Q: The target is a DUF503 domain-containing protein from Myxococcota: MIQRFCFVKLRDDEVATRGELAELLHAQLTSAGADAVIGLPADDSAARWDLSIVITAASLEAWNALAMLPAMTGVFDELAARSEVVKAWTFDAIR

The starting nanobody, numbered sequentially along its chain, is: EVQLVESGGGLVQPGGSLRLSCAASGYTYSIAVIGWYRQAPGKGREFVAAIDIGGGTFYADSVKGRFTISRDNSKNTVYLQMNSLRAEDTAVYYCAALTRDGVSPSYWGQGTQVTVSS

This is the structural model for those sequences.
């Protein structure tokens, strides 16, 4: 099982409505078939970022296939347009 | 920077075959997945097939059993072998690359036209 971590720094004019964006992203990713969890900063330790996105997939191949689907690419293209930075990493889940 | 150049499109009769090529250049180490999308006039872009760096292949249901994606790492080239072509396969075919740190495909070719007509 793998976890795809995405961290987002939004454009300054998008930050005030990041809660609404987080709910929209969850709905869009779920509709696209992703098992996704969206986070907002809980305290100042996360203040560098505006959103976190964790997608769980059965394998790296499953993530690669999911990532190429138009529903997924559409969600992330729109997110990138609202963002200064989107960074992503993929990890094997041990537990 | 990654550049993608497609070739191999053309006019073919129903039931015929074509092979598309996508040549990648630049910082190709960054590519995690490379694949094909297509767009017919008046329609949205749809996924066709992709191959990842581990050799995993993925196909849209509409092309399974007819199309085969492959790669030649020595040439940084991905191929789409299209057999048993149908009129509904008519589209501009685009090569696209997803980088290892990307969340969606960020590099695209210019497209190559495939026309299936009797």
């Amino acid at each position: 099982m793998i976890q795809r971590f995405c961290f987002v720094k939004l454009r300054d004019d998008e930050v005030a409505t990041r809660g609404e964006l987080a709910e929209l992203l969850h709905a869009q990713l779920t509709s696209a078939g992703a098992d996704a969890v969206i986070g907002l900063p809980a305290d100042d330790s996360a203040a560098r970022w505006d959103l976190s996105i964790v997608i769980t997939a059965a394998s790296l191949e499953a993530w690669n296939a999911l990532a190429m689907l138009p529903a997924m690419t559409g969600v992330f293209d729109e997110l990138a347009a609202r963002s200064e930075v989107v960074k992503a990493w993929t990890f094997d889940a041990i537990r | 920077e990654v550049q993608l150049v497609e070739s191999g499109g053309g006019l073919v009769q129903p039931g015929g075959s074509l092979r598309l090529s996508c040549a990648a250049s630049g910082y190709t180490y960054s590519i995690a997945v490379i694949g094909w999308y297509r767009q017919a006039p008046g329609k949205g872009r749809e996924f066709v097939a992709a191959i990842d760096i581990g050799g995993g292949t993925f196909y849209a249901d509409s092309v399974k059993g007819r199309f085969t994606i492959s790669r030649d790492n020595s040439k940084n080239t991905v191929y789409l072998q299209m057999n048993s072509l149908r009129a509904e396969d008519t589209a501009v075919y685009y090569c696209a690359a997803l980088t290892r740190d990307g969340v969606s495909p960020s590099y695209w070719g210019q497209g190559t036209q495939v026309t299936v007509s009797s």

A: All structures and mutation effects here are computed predictions, not measurements.

Q: Is the nanobody with isoleucine in place of Leu98 and methionine in place of Val103 predicted to improve on the starting design?

A: No, it is a large step backward. In the parent, meaning the best design so far, these CDR3 residues make nonpolar contacts: Leu98 with target Met68, and Val103 with target Phe76 and Val86. The mutant has no reliable pose, and either mutation could be responsible.

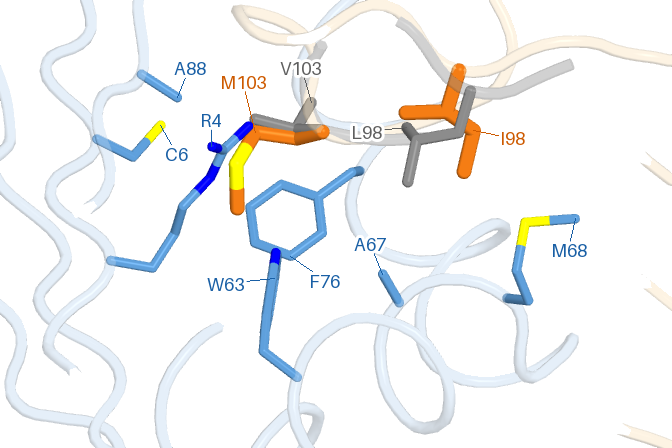
Positions 98 and 103 as isoleucine and methionine near target Met68 and Phe76, with old side chains gray, new ones orange and target residues blue. In every panel, a dashed line is a polar contact in that particular model; the text counts only contacts that most of the models share.

Q: With asparagine in place of Ser104 and isoleucine in place of Pro105, is the mutant expected to bind less well?

A: Yes, far less well. The parent's Ser104 touches target Thr73 and hydrogen-bonds to Asp77, while Pro105 rests on target Met68 and Thr73. The mutant cannot be placed confidently, perhaps because this end of CDR3 needs a small hydroxyl, a rigid ring, or both.

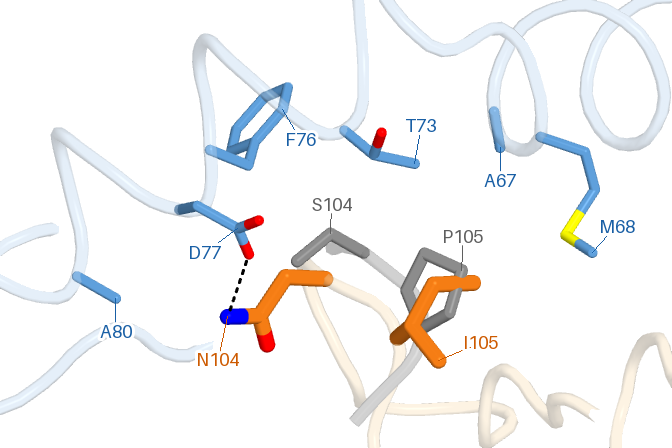
Asparagine 104 and isoleucine 105 near target Met68, Thr73 and Asp77.

Q: Do proline in place of Gly35 and glutamate in place of Asp101 leave predicted binding intact?

A: No, they impair it severely, leaving no dependable pose. Gly35 in CDR1 only grazes target Met68, as Asp101 does target Arg4 and Ala88, so lost contacts explain little. Proline might distort the nanobody's backbone.

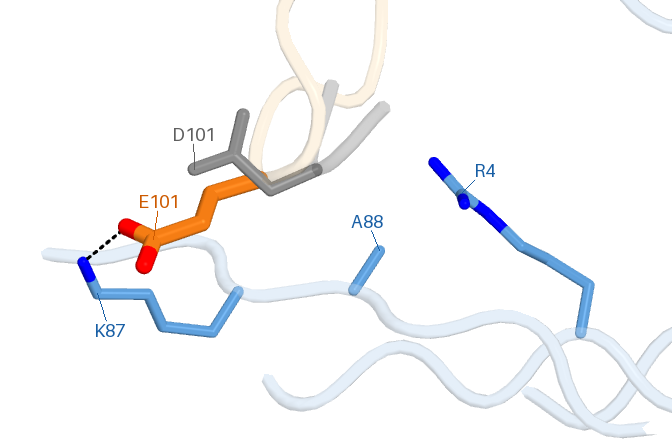
Glutamate 101 near target Arg4, Lys87 and Ala88.

Q: Do asparagine in place of Asp101 and isoleucine in place of Val103 strengthen the modelled hold on the target?

A: Yes, and this mutant becomes the parent. Asn101 hydrogen-bonds to the backbone of target Ala88, which aspartate hardly reached; an amide can donate a hydrogen bond where a carboxylate cannot. Ile103 keeps valine's contacts with target Phe76 and Val86. Either mutation may contribute.

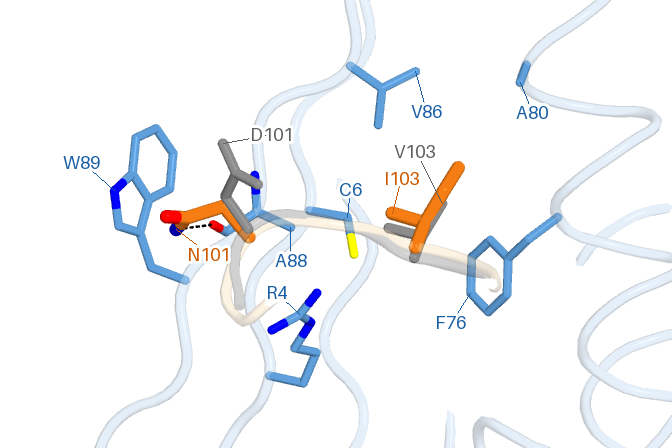
Asparagine 101 and isoleucine 103 near target Phe76, Val86 and Ala88.

Q: Do serine in place of Gly56 and glycine in place of Ile103 reduce predicted affinity?

A: Yes, sharply, and the pose becomes uncertain. Gly56 in CDR2 only brushes target Glu61, whereas Ile103 covers target Phe76 and Val86. Removing that hydrophobic side chain is the likelier cause, though it is not isolated.

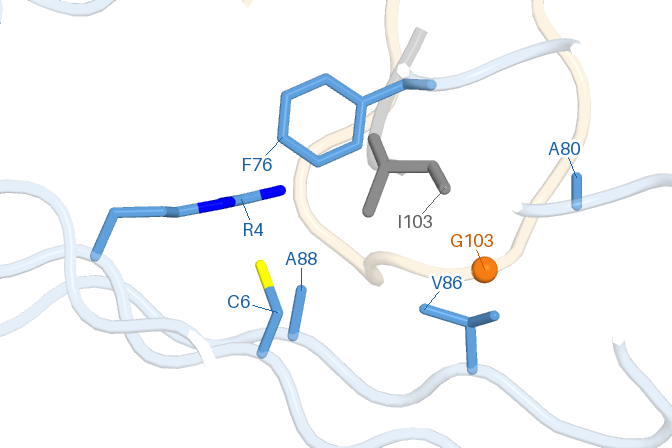
Glycine 103, overlaid on the parent's pose, near target Phe76 and Val86.

Q: Is the interaction likely to be reinforced by leucine in place of Phe58?

A: No, it is predicted to be undermined. This CDR2 ring lies across Glu61, Asn64 and Ala65 on a target helix. Leucine keeps Ala65 and reaches target Leu69 but gives up the others, suggesting that a broad, flat face fits better.

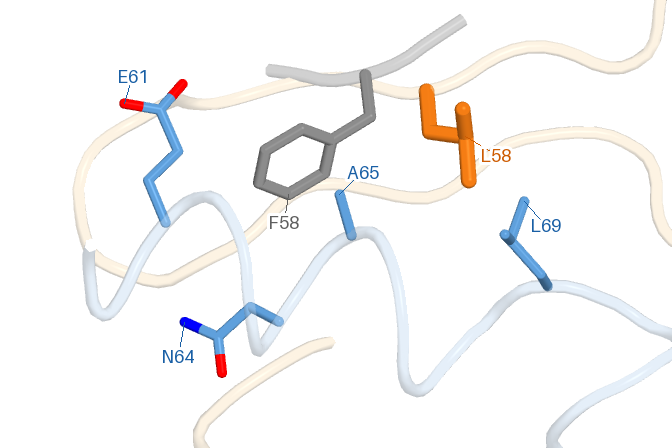
Leucine 58 near target Glu61, Asn64, Ala65 and Leu69.

Q: Is glutamate in place of Phe58 a predicted improvement?

A: No, it is a major setback. Of the ring's contacts, only target Ala65 remains. A negative charge near target Glu61 may add to the cost.

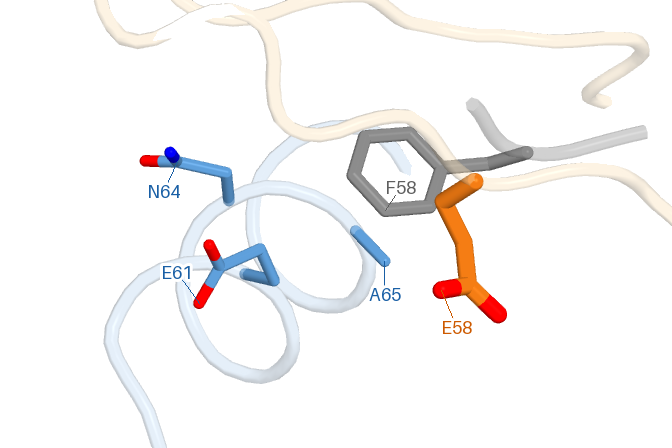
Glutamate 58 near target Glu61, Asn64 and Ala65.

Q: With asparagine in place of Gly56 and tyrosine in place of Phe58, is binding expected to be weaker?

A: Yes, it is weaker. Asn56 now leans on target Glu61. Tyr58 keeps target Asn64 and Ala65 and trades packing on Glu61 for a hydrogen bond to its backbone. These contacts do not explain the decline.

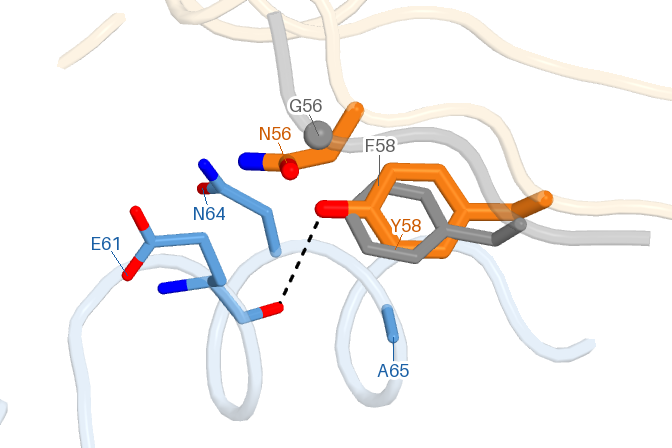
Asparagine 56 and tyrosine 58 near target Glu61, Asn64 and Ala65.

Q: Does predicted binding survive asparagine in place of Asp52 and leucine in place of Ile103?

A: It suffers. In CDR2, Asn52 still touches target Asn64 but lacks aspartate's hydrogen bond to it. Leu103 keeps target Phe76 and Val86 and adds Cys6. The lost bond is a plausible cause, but leucine's shape could also matter.

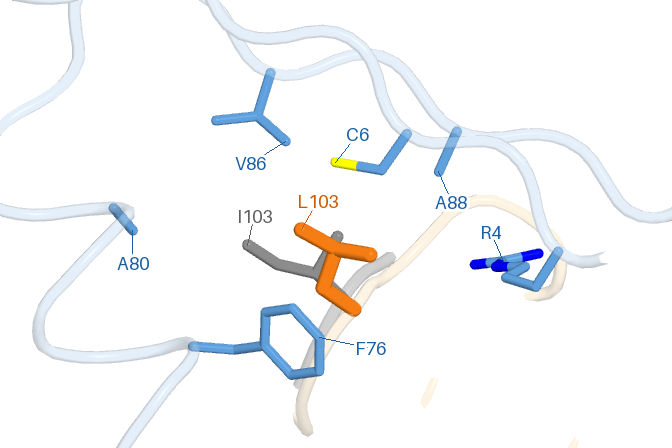
Leucine 103 near target Cys6, Phe76 and Val86.

Q: Does alanine in place of Leu98 tighten the modelled grip?

A: No, it weakens it greatly, and no convincing pose remains. Leu98 joins the nanobody's Val33, Tyr37, Phe47, Ala50 and Pro105 around target Met68. Alanine probably leaves a gap in this hydrophobic enclosure.

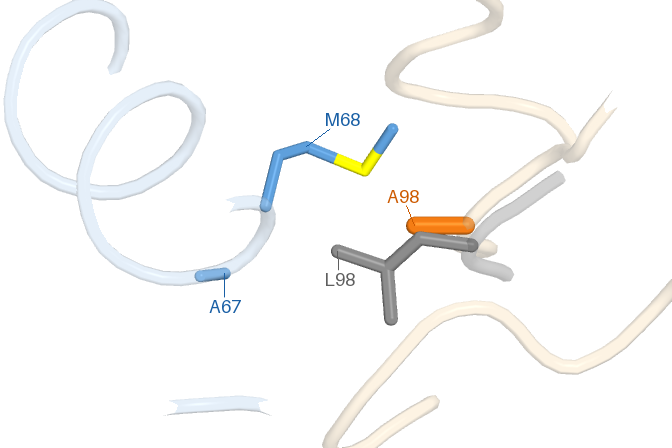
Alanine 98 near target Ala67 and Met68.

Q: Does glycine in place of Asn101 lower the computed affinity?

A: Yes, it does. The hydrogen bond to the backbone of target Ala88 disappears, and glycine merely skims target Arg4 and Ala88. This suggests that the amide helps secure CDR3 to that strand.

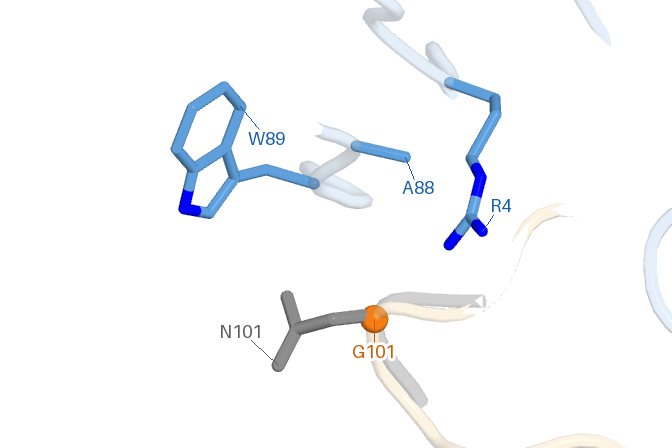
Glycine 101 near target Arg4, Ala88 and Trp89.

Q: Is threonine in place of Pro105 likely to reinforce the interaction?

A: No, it is predicted to undermine it badly, with no trustworthy pose. Proline sits against target Met68 and Thr73 and restricts the loop's backbone. Threonine probably supplies neither the same fit nor the rigidity, which could also account for the earlier mutant carrying Ile105.

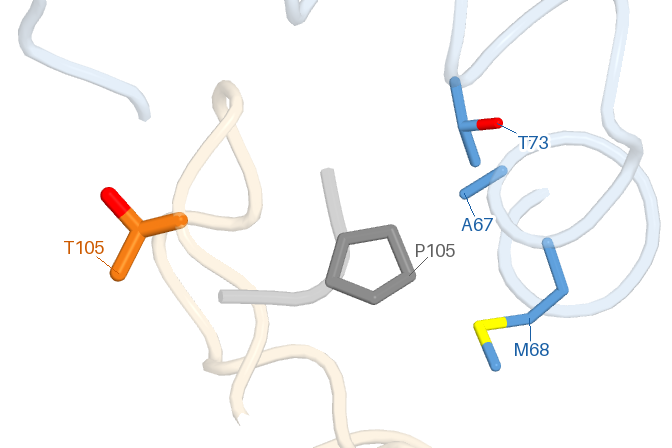
Threonine 105, overlaid on the parent's pose, near target Met68 and Thr73.

Q: Are glutamate in place of Asp52 and phenylalanine in place of Thr57 predicted to improve on the parent?

A: No, they are a long step backward. Glu52 keeps the hydrogen bond to target Asn64, but its extra length brings it against target Glu61, where like charges may repel. Thr57 scarcely touched that glutamate, and Phe57 finds no stable partner.

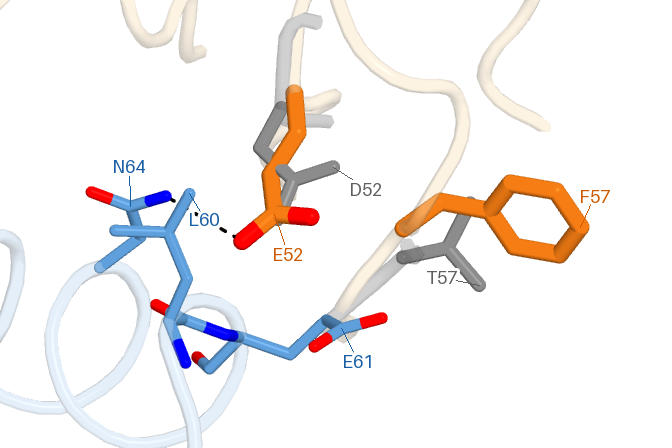
Glutamate 52 and phenylalanine 57 near target Glu61 and Asn64.

Q: With methionine in place of Ile103, is the mutant expected to bind less well?

A: No, it binds better in the prediction and becomes the parent. Methionine keeps target Phe76 and leaves Val86, reaching Arg4, Cys6, Trp63 and Ala88. Its flexible chain seems to fit farther between the target's helices and strands. The nanobody's Asn101 also gains a backbone-to-backbone hydrogen bond with target Ala88. In hindsight, Ile98 looks the likelier problem in the first mutant, although that parent differed.

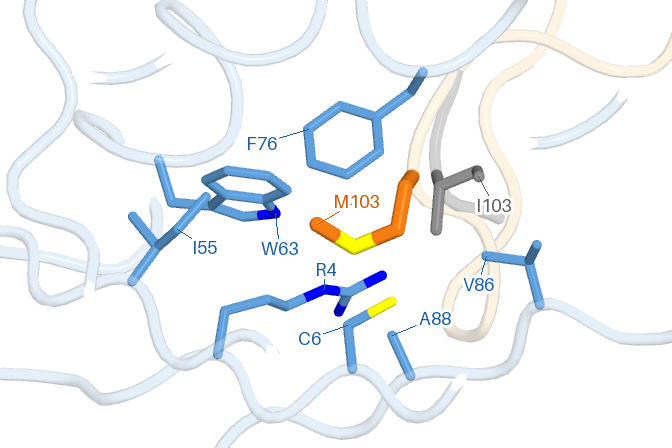
Methionine 103 near target Arg4, Cys6, Trp63, Phe76 and Ala88.

Q: Does glutamine in place of Phe58 leave modelled binding intact?

A: No, it impairs it. Glutamine touches target Ala65 and hydrogen-bonds to its backbone, but loses Glu61 and Asn64. The nanobody's Asn101 also loses its backbone-to-backbone bond with target Ala88. A polar contact apparently cannot replace the ring's coverage.

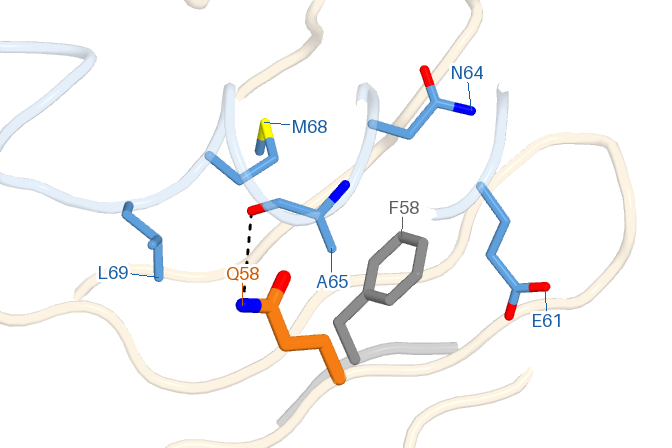
Glutamine 58 near target Glu61, Asn64 and Ala65.

Q: Do leucine in place of Val33 and arginine in place of Ala50 strengthen predicted binding?

A: No, it gets much weaker. Leu33 in CDR1 keeps valine's contacts with target Asn64 and Met68. Arg50 in CDR2 retains Met68 and adds Asn64, including a hydrogen bond to its backbone. However, the nanobody's Phe58 comes off target Glu61 and Asn64, and Pro105 comes off Met68. The added bulk probably displaces these neighbors.

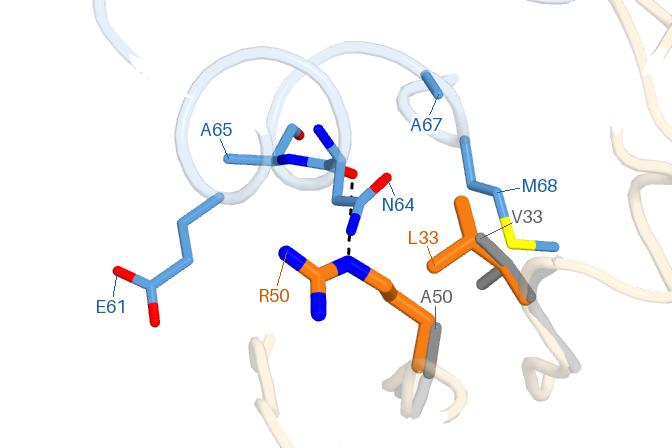
Leucine 33 and arginine 50 near target Asn64 and Met68.

Q: Do serine in place of Gly56 and glutamine in place of Asn101 reduce the expected affinity?

A: No, they raise it, and both are carried forward. Ser56 settles against target Glu61, which glycine only brushed. Gln101 gives up asparagine's side-chain bond to target Ala88, keeps the backbone one and lies against target Lys87. The credit cannot be divided, but serine's presence here further implicates Gly103 in the earlier loss.

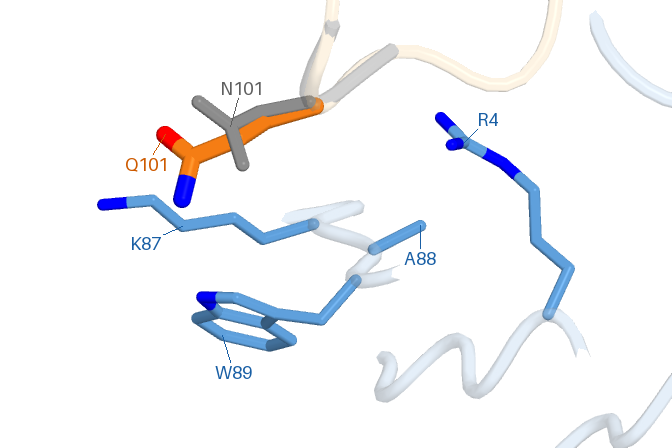
Glutamine 101 near target Lys87 and Ala88.

Q: Are tryptophan in place of Arg100 and tyrosine in place of Gly102 likely to reinforce the interaction?

A: No, the prediction is weaker. Both positions still hydrogen-bond to target Arg4 through their backbones, but Gln101 between them loses target Lys87 and Ala88. The large rings may shift the loop while adding no contacts.

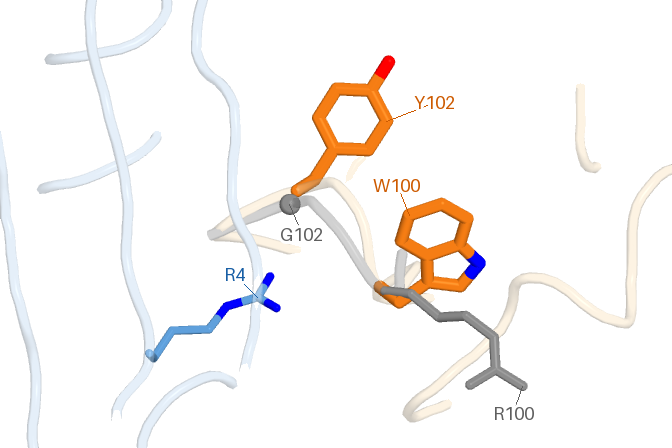
Tryptophan 100 and tyrosine 102 near target Arg4.

Q: Are isoleucine in place of Gly102 and asparagine in place of Ser104 a predicted improvement?

A: No, they are a large step backward, with no credible pose. The parent's backbone bond from Gly102 to target Arg4 and its Ser104 bond to target Asp77 are both at stake. Asn104 appears in an earlier steep loss too, but never alone.

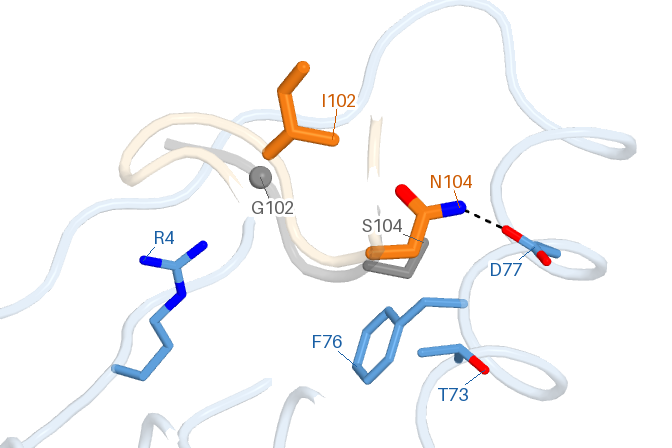
Isoleucine 102 and asparagine 104 near target Arg4, Thr73 and Asp77.

Q: Which design is best overall?

A: The one with serine in place of Gly56, glutamine in place of Asp101 and methionine in place of Val103. It is predicted to bind far better than the start, with a confidently modelled interface: EVQLVESGGGLVQPGGSLRLSCAASGYTYSIAVIGWYRQAPGKGREFVAAIDIGGSTFYADSVKGRFTISRDNSKNTVYLQMNSLRAEDTAVYYCAALTRQGMSPSYWGQGTQVTVSS

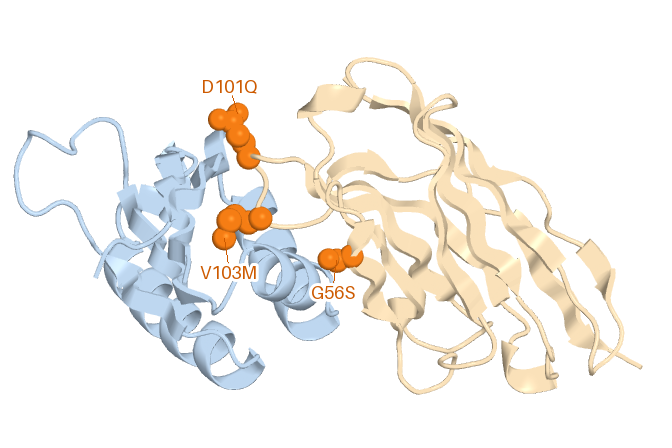
The final complex, with the target pale blue, the nanobody pale orange and side chains that differ from the start as orange spheres.

Q: What does this target want from a binder?

A: The predictions favor a snug hydrophobic enclosure for target Met68, built from the nanobody's Val33, Tyr37, Phe47, Ala50, Leu98 and Pro105, with Tyr37 also bonding to its backbone. Along the nearby helix, they favor phenylalanine at binder position 58, a short acid at 52 bonding to target Asn64, and possibly serine at 56.

In CDR3, they favor a long, flexible nonpolar side chain at 103 reaching target Trp63 and Phe76, and a neutral amide at 101 beside target Lys87 and Ala88. The best design also keeps backbone bonds from Arg100 and Gly102 to target Arg4, and Ser104's bond to target Asp77.

They disfavor shrinking Leu98 or replacing Pro105 or Phe58. Paired mutations also argue, less firmly, against stripping the side chain from 103, extending an acid toward target Glu61, and adding bulk at 33 and 50 or at 100, 102 and 104.